Biochemist: The target is the ATP synthase epsilon chain from Ponticaulis: MSDAKLNFSLVSPARELFSGQVDHVIAPGSEGEFGVLPNHAPFMSTLRSGRVRIIDGNEVHRYFVHGGFADVTPEGLTILAEEAIRLEDLNEEGIREAITKAEIARSQAGDDKVAQFKAEGDIQRLKAQLEALSEAHH

The starting antibody Fv, with heavy (HC) and light (LC) chains each numbered sequentially, is: VH: EVQLVESGPGLVQPSQSLSITCTVSGFDLNDYLFHWVRQSPGKGLEWLGVIIGEPYKKYNAAFISRLSITKDNSKSQVFFKMNSLQPNDTAVYYCDRFSFYYGEEHYWGQGTLVTVSA VL: DVLMTQSPLSLPVSLGDQASISCRSSQTVLRSDGNNLLEWYLQKPGQSPKLLIYKSSNRMYGVPDRFSGSGSGTDFTLKISRVEAEDLGVYYCFQFYQIPLTFGGGTKLEIK

A model of the two together, with the target as the first chain:
């Protein structure tokens, strides 16, 4: 086994949220969680919403990722995300309040199908954040 | 209201470069991914590439040698450049706001026709 | 690359007929959460494509219930139970399971 580090970047439309050499990354792949080590075979896959764990020695950095995909090349791993938030910055009570507000917005939309569609999308995204938090911080 | 408007040259001479500007409104450019798609009578719809942020872009391999996608957040604009055009590059070119997450809306511009003279 | 094969390429109909359009992908587009990353679009003359069906079977808001999508994995079908004049145009299937994103070749629904 190589003792090389994995070059890793987590990128959103606005900015690069993480960049560095790390030991490995665990991501919420389309076929389940998958791990990427240095010199992993190339592939590309869309991601489900969920947590990304970035492991470097004794440090673990955790992000919630929504709307992304993983791009593994010989140069390393890039995870592209439409939304990425550090898990430690998420607040369970705040998320539950936001879900409640979105559920109210859905119910108050009446026949406004655009508002219903948007509220349903927000609810699904927020529930995925809550699920990522409930999956134990390890 | 979400809008995407492409502005391009209309007519391009063979071997010249194509530049198209997509001007967006109704949302923050920083929150979304942008794709370019073209449509030609012979080949239908072809995905050309995506820009996530300035360090990361992914291009269709068939076009990678001549494509450049950039954006300017302060102008609410996404830019498309393609070099070495030939007559078979004649197509309607679209910029699209598209999410990899299901349930998000897919917004298309109206498209801009680019004709490469024979 | 995921190749998307549509059939038929042209589908002449009379108003009120049923229409059925097939789309087959060269590999699965089913994500581990149970969702097929497959969409159906309608493009009317002079317009950009418009989303009709997402996740293989869910109608977008404003899409009449005469449209229905079905299938999973690699084989997908769009059905129109009673064709109306506003339904004429070219239908495309589209996958976003992997890059490059790819479209089917299109099916032109037109009057006999």
């Amino acid at each position: 086994m190589s003792d090389a580090k994995l070059n890793f970047s987590l990128v959103s439309p606005a900015r690069e949220l993480f960049s560095g050499q790390v030991d490995h990354v665990i991501a919420p792949g389309s076929e389940g969680e998958f791990g990427v080590l240095p010199n992993h075979a190339p592939f590309m896959s869309t991601l489900r919403s969920g947590r990304v764990r970035i492991i470097d020695g004794n440090e673990v950095h955790r992000y919630f990722v929504h709307g992304g995909f993983a791009d593994v090349t010989p140069e390393g791993l890039t995870i592209l995300a439409e939304e990425a938030i550090r898990l430690e910055d998420l607040n369970e009570e705040g998320i539950r309040e936001a879900i409640t507000k979105a559920e109210i917005a859905r119910s108050q939309a009446g026949d406004d199908k655009v508002a219903q569609f948007k509220a349903e999308g927000d609810i699904q995204r927020l529930k995925a954040q809550l699920e990522a938090l409930s999956e134990a911080h390890h | 209201e979400v809008q995407l408007v492409e502005s391009g040259p209309g007519l391009v001479q063979p071997s010249q470069s194509l530049s198209i500007t997509c001007t967006v409104s109704g949302f923050d450019l920083n929150d979304y991914l942008f794709h370019w798609v073209r449509q030609s009578p012979g080949k239908g719809l072809e995905w050309l590439g995506v820009i996530i942020g300035e360090p990361y872009k992914k291009y269709n391999a068939a076009f990678i040698s001549r494509l450049s996608i950039t954006k300017d957040n302060s102008k609410s604009q996404v830019f498309f450049k393609m070099n070495s055009l030939q007559p078979n590059d004649t197509a309607v070119y679209y910029c699209d706001r598209f999410s990899f997450y299901y349930g998000e809306e897919h917004y298309w511009g109206q498209g801009t026709l680019v004709t490469v003279s024979a | 690359d995921v190749l998307m094969t549509q059939s038929p390429l042209s589908l002449p109909v009379s108003l009120g007929d049923q229409a059925s359009i097939s789309c087959r992908s060269s590999q699965t587009v089913l994500r581990s959460d149970g969702n097929n990353l497959l969409e159906w679009y309608l493009q009317k003359p002079g317009q950009s494509p418009k989303l009709l069906i997402y996740k293989s079977s869910n109608r977008m808001y404003g899409v009449p219930d005469r449209f229905s999508g079905s299938g999973s994995g690699t084989d997908f079908t769009l059905k129109i139970s009673r064709v109306e004049a506003e339904d004429l145009g070219v239908y495309y299937c589209f996958q976003f399971y992997q890059i490059p994103l790819t479209f089917g070749g299109g099916t032109k629904l037109e009057i006999k």

Structural biologist: All structures and outcomes here come from comparing computed models, not from measurements.

Biochemist: What does HC N30->I with HC G103->M do?

Structural biologist: It is expected to reduce affinity. HC N30, in CDR-H1, rests on target A14 with a backbone hydrogen bond, while HC G103, in CDR-H3, grazes target F117. The mutant has no reliable pose, so the cause is unclear.

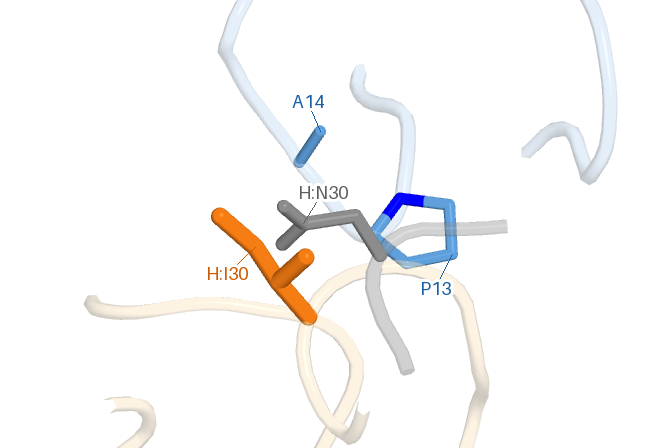
HC N30->I near target P13 and A14, with the old side chain gray, the new one orange and target residues blue. Each close-up shows one of several predicted models, with close polar atoms joined by dashes; the text follows the consensus of the predictions, so the two can differ.

Biochemist: And HC Y101->Q?

Structural biologist: That outperforms in silico and becomes the incumbent. The CDR-H3 tyrosine lies against target S49 and H66, whereas glutamine meets H66 and G67. LC Y97 also gains a backbone hydrogen bond with target T46. A slimmer polar side chain may let the loops settle better.

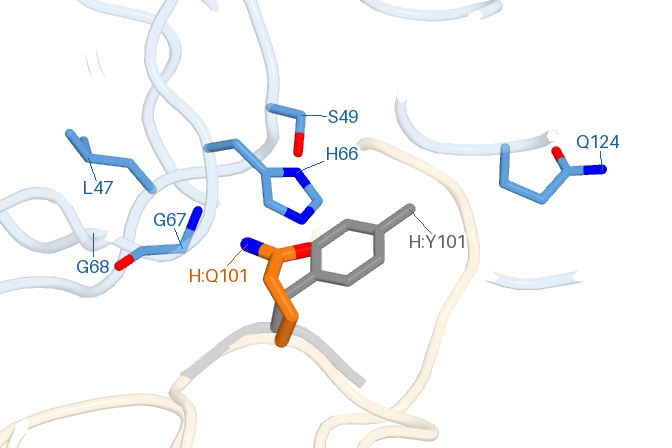
HC Y101->Q with target S49, H66 and G67.

Biochemist: What about HC Y32->F with HC G103->Y?

Structural biologist: This is expected to be a much weaker binder. HC Y32, in CDR-H1, only brushes target P13, and the mutant cannot be placed reliably. Both mutants that enlarge HC G103 lose, which suggests crowding or a need for glycine's flexibility, though neither isolates it.

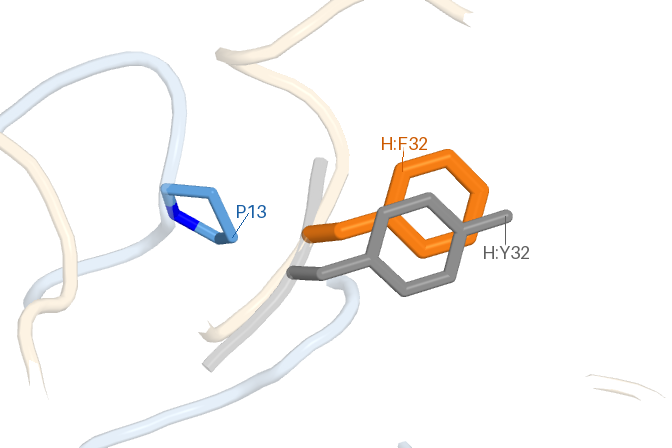
HC Y32->F beside target P13.

Biochemist: How does HC Y56->F with LC F96->E fare?

Structural biologist: It falls far behind in the prediction, with no dependable pose. HC Y56, in CDR-H2, covers target S9, V11, T78 and L80 and hydrogen-bonds to E16. LC F96, in CDR-L3, hardly reaches target T46, but a charge there might disrupt the antibody's own packing.

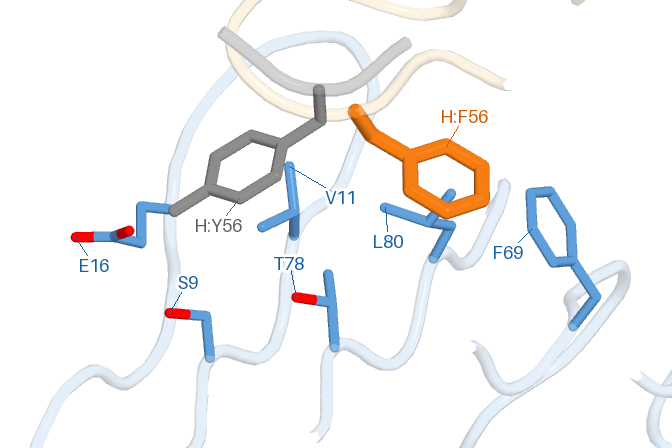
HC Y56->F, overlaid on the earlier design's pose, with target V11, E16, T78 and L80.

Biochemist: And HC Y32->S with LC L37->I?

Structural biologist: Predicted affinity is about unchanged, so the incumbent stays. Serine skims target P13 as tyrosine does, and LC 37, in CDR-L1, loses a marginal touch on target T46. The ring at HC 32 appears dispensable.

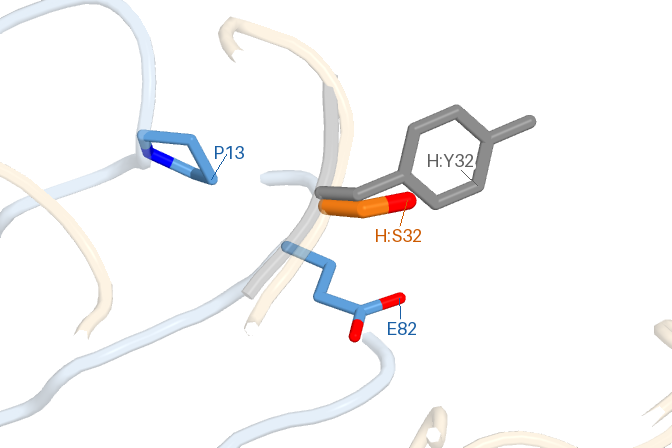
HC Y32->S with target P13 and E82.

Biochemist: What happens with LC M60->F and LC Y97->M?

Structural biologist: The pair is expected to enhance affinity, and both are kept. LC 60, in CDR-L2, still leans on target F117, now ring against ring. LC M97 retains the contact with target S30 and one hydrogen bond to T46, but loses another and the bond to E31. HC F100 gains target G67. Better packing may outweigh the lost bonds, but neither replacement can be credited alone.

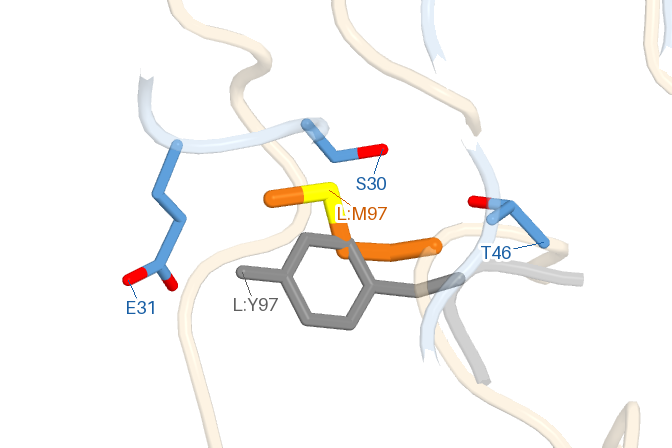
LC Y97->M with target S30, E31 and T46.

Biochemist: Next, HC L33->Y with LC S32->K?

Structural biologist: It underperforms badly in silico. HC L33, in CDR-H1, touches only target E82; tyrosine adds P13, A81 and several hydrogen bonds to the target backbone. In CDR-L1, lysine loses serine's side-chain bond to target S30 and spreads onto G32. The added contacts don't explain the loss; burying a hydroxyl or accommodating the lysine may be costly.

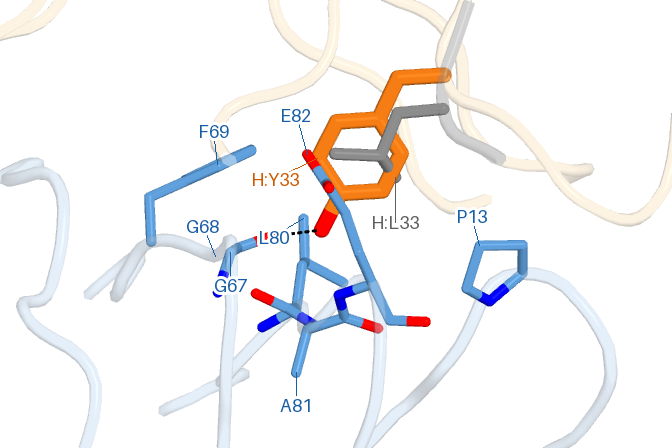
HC L33->Y with target P13, G67, L80, A81 and E82.

Biochemist: What of LC F60->Y with LC Y61->V?

Structural biologist: That comes out behind in the prediction. LC 60 keeps target F117. In the same loop, LC Y61 spans K113, V114 and F117 on a target helix, and valine reaches only the first two. Reduced coverage is a plausible cause.

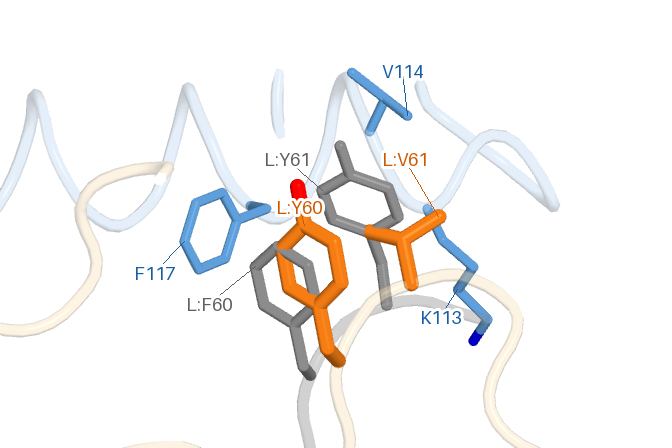
LC F60->Y and LC Y61->V against target K113, V114 and F117.

Biochemist: And LC S32->M with LC Y61->F?

Structural biologist: A weaker binder is expected. Methionine, like lysine, gives up the side-chain bond to target S30 and extends onto G32, while LC F61 loses target V114. Either could matter, but long residues at LC 32 now feature in two losses.

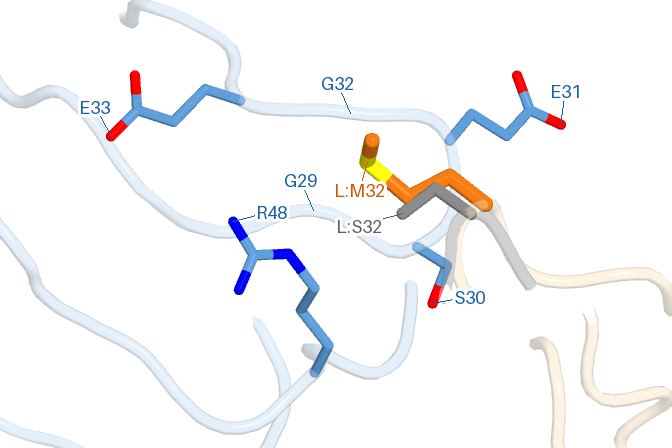
LC S32->M with target S30, E31 and G32.

Biochemist: What about HC Y56->W alone?

Structural biologist: It roughly ties in silico and is not kept. Tryptophan preserves the packing on target V11, T78 and L80 without the hydrogen bond to E16. That bond seems optional, which points toward LC F96->E in the earlier pair.

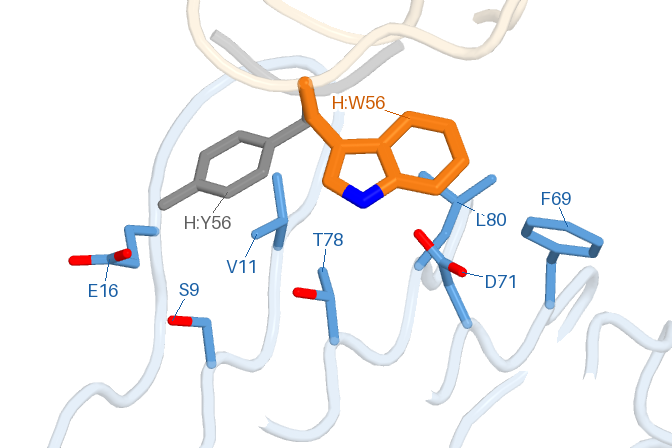
HC Y56->W with target V11, E16, T78 and L80.

Biochemist: How about HC E104->Y with LC Y61->S?

Structural biologist: Affinity is expected to drop sharply, and no trustworthy pose emerges. HC E104, in CDR-H3, has only glancing contact with target H66 and F117. Serine is probably too small to cover the helix as LC Y61 does, though the two effects are inseparable.

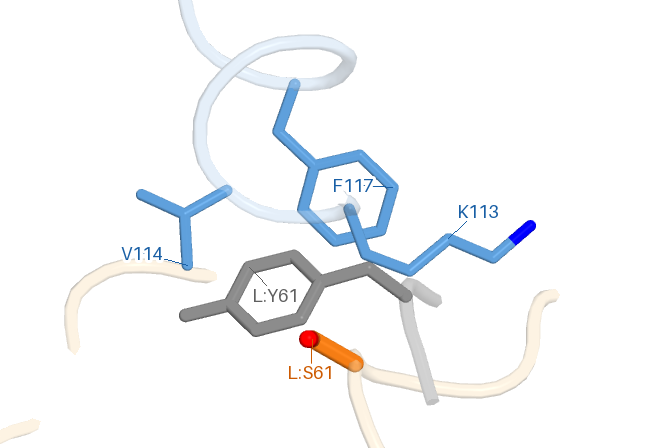
LC Y61->S with target K113, V114 and F117.

Biochemist: And LC R31->D with LC S32->A?

Structural biologist: This is expected to be a stronger binder and takes over as incumbent. LC R31 sits against target S30 and R48, putting two positive charges together. Aspartate keeps S30, and neighbouring LC D33 gains a salt bridge to R48, suggesting better charge matching. Alanine retains the backbone bond with S30 and packing on E31, so serine's hydroxyl appears unnecessary.

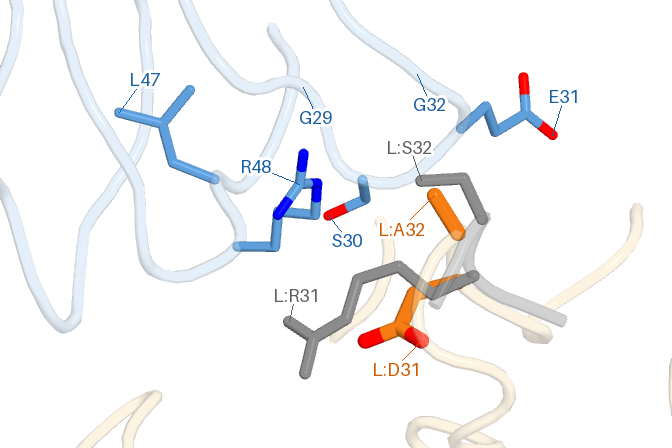
LC R31->D and LC S32->A with target S30, E31 and R48.

Biochemist: What does HC L33->F with HC G53->N give?

Structural biologist: It comes out ahead in the prediction, and both carry forward. Where leucine meets only target E82, phenylalanine also contacts P13, G68, F69, L80 and A81. HC 53, in CDR-H2, goes from grazing target P13 to hydrogen-bonding with the S12 backbone. The ring seems to fill a largely nonpolar pocket without tyrosine's hydroxyl, though either replacement may contribute.

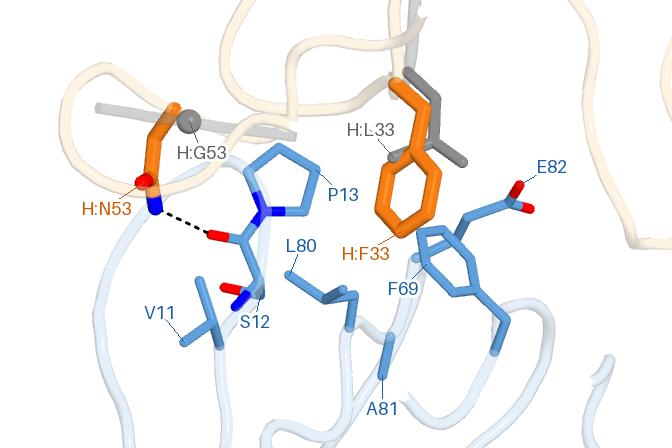
HC L33->F and HC G53->N with target S12, P13, F69, L80 and E82.

Biochemist: And HC L29->V with HC F33->K?

Structural biologist: It underperforms by a wide margin in silico. HC 29, in CDR-H1, loses a faint touch on target P13. Lysine forms a salt bridge with target E82 but abandons the ring's packing, and HC N53 shifts its bond from S12 to P13. One charge pair apparently cannot substitute for a filled pocket.

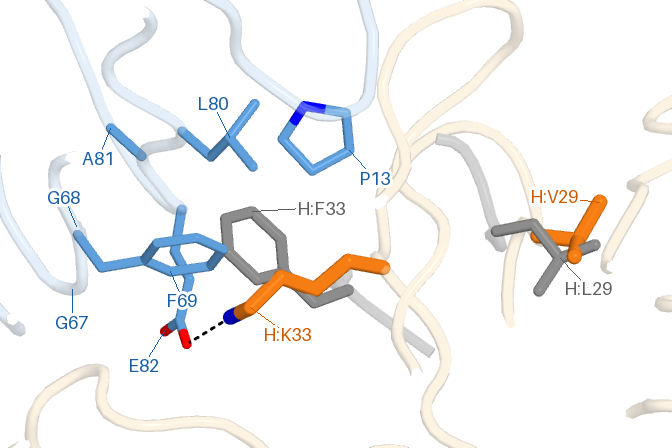
HC L29->V and HC F33->K with target P13, F69, L80 and E82.

Biochemist: Which design is best overall?

Structural biologist: The one carrying HC L33->F, G53->N and Y101->Q with LC R31->D, S32->A, M60->F and Y97->M. It far outperforms the start in silico, with a confidently modelled interface: VH: EVQLVESGPGLVQPSQSLSITCTVSGFDLNDYFFHWVRQSPGKGLEWLGVIINEPYKKYNAAFISRLSITKDNSKSQVFFKMNSLQPNDTAVYYCDRFSFQYGEEHYWGQGTLVTVSA VL: DVLMTQSPLSLPVSLGDQASISCRSSQTVLDADGNNLLEWYLQKPGQSPKLLIYKSSNRFYGVPDRFSGSGSGTDFTLKISRVEAEDLGVYYCFQFMQIPLTFGGGTKLEIK

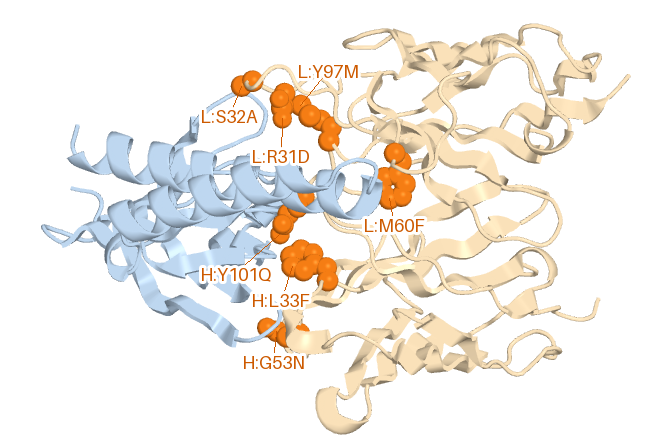
The final complex, with the target pale blue, the binder pale orange and side chains that differ from the start as orange spheres.

Biochemist: So what does this target want from a binder?

Structural biologist: The predictions favor aromatic packing: HC F33 and F100 around target F69 and E82, tyrosine or tryptophan at HC 56 over V11 and L80, and LC F60 and Y61 on the F117 helix. Polar partners complete the final interface: HC Q101 bonds to target H66 and E82, HC N53 to S12, and HC K58 pairs with D71. Near target S30 and R48, they favor an acidic CDR-L1, a small residue at LC 32 and methionine at LC 97.

They disfavor lysine or tyrosine at HC 33, long side chains at LC 32, bulk at HC 103, charge at LC 96 and smaller residues at LC 61, although each of those warnings rests on paired replacements.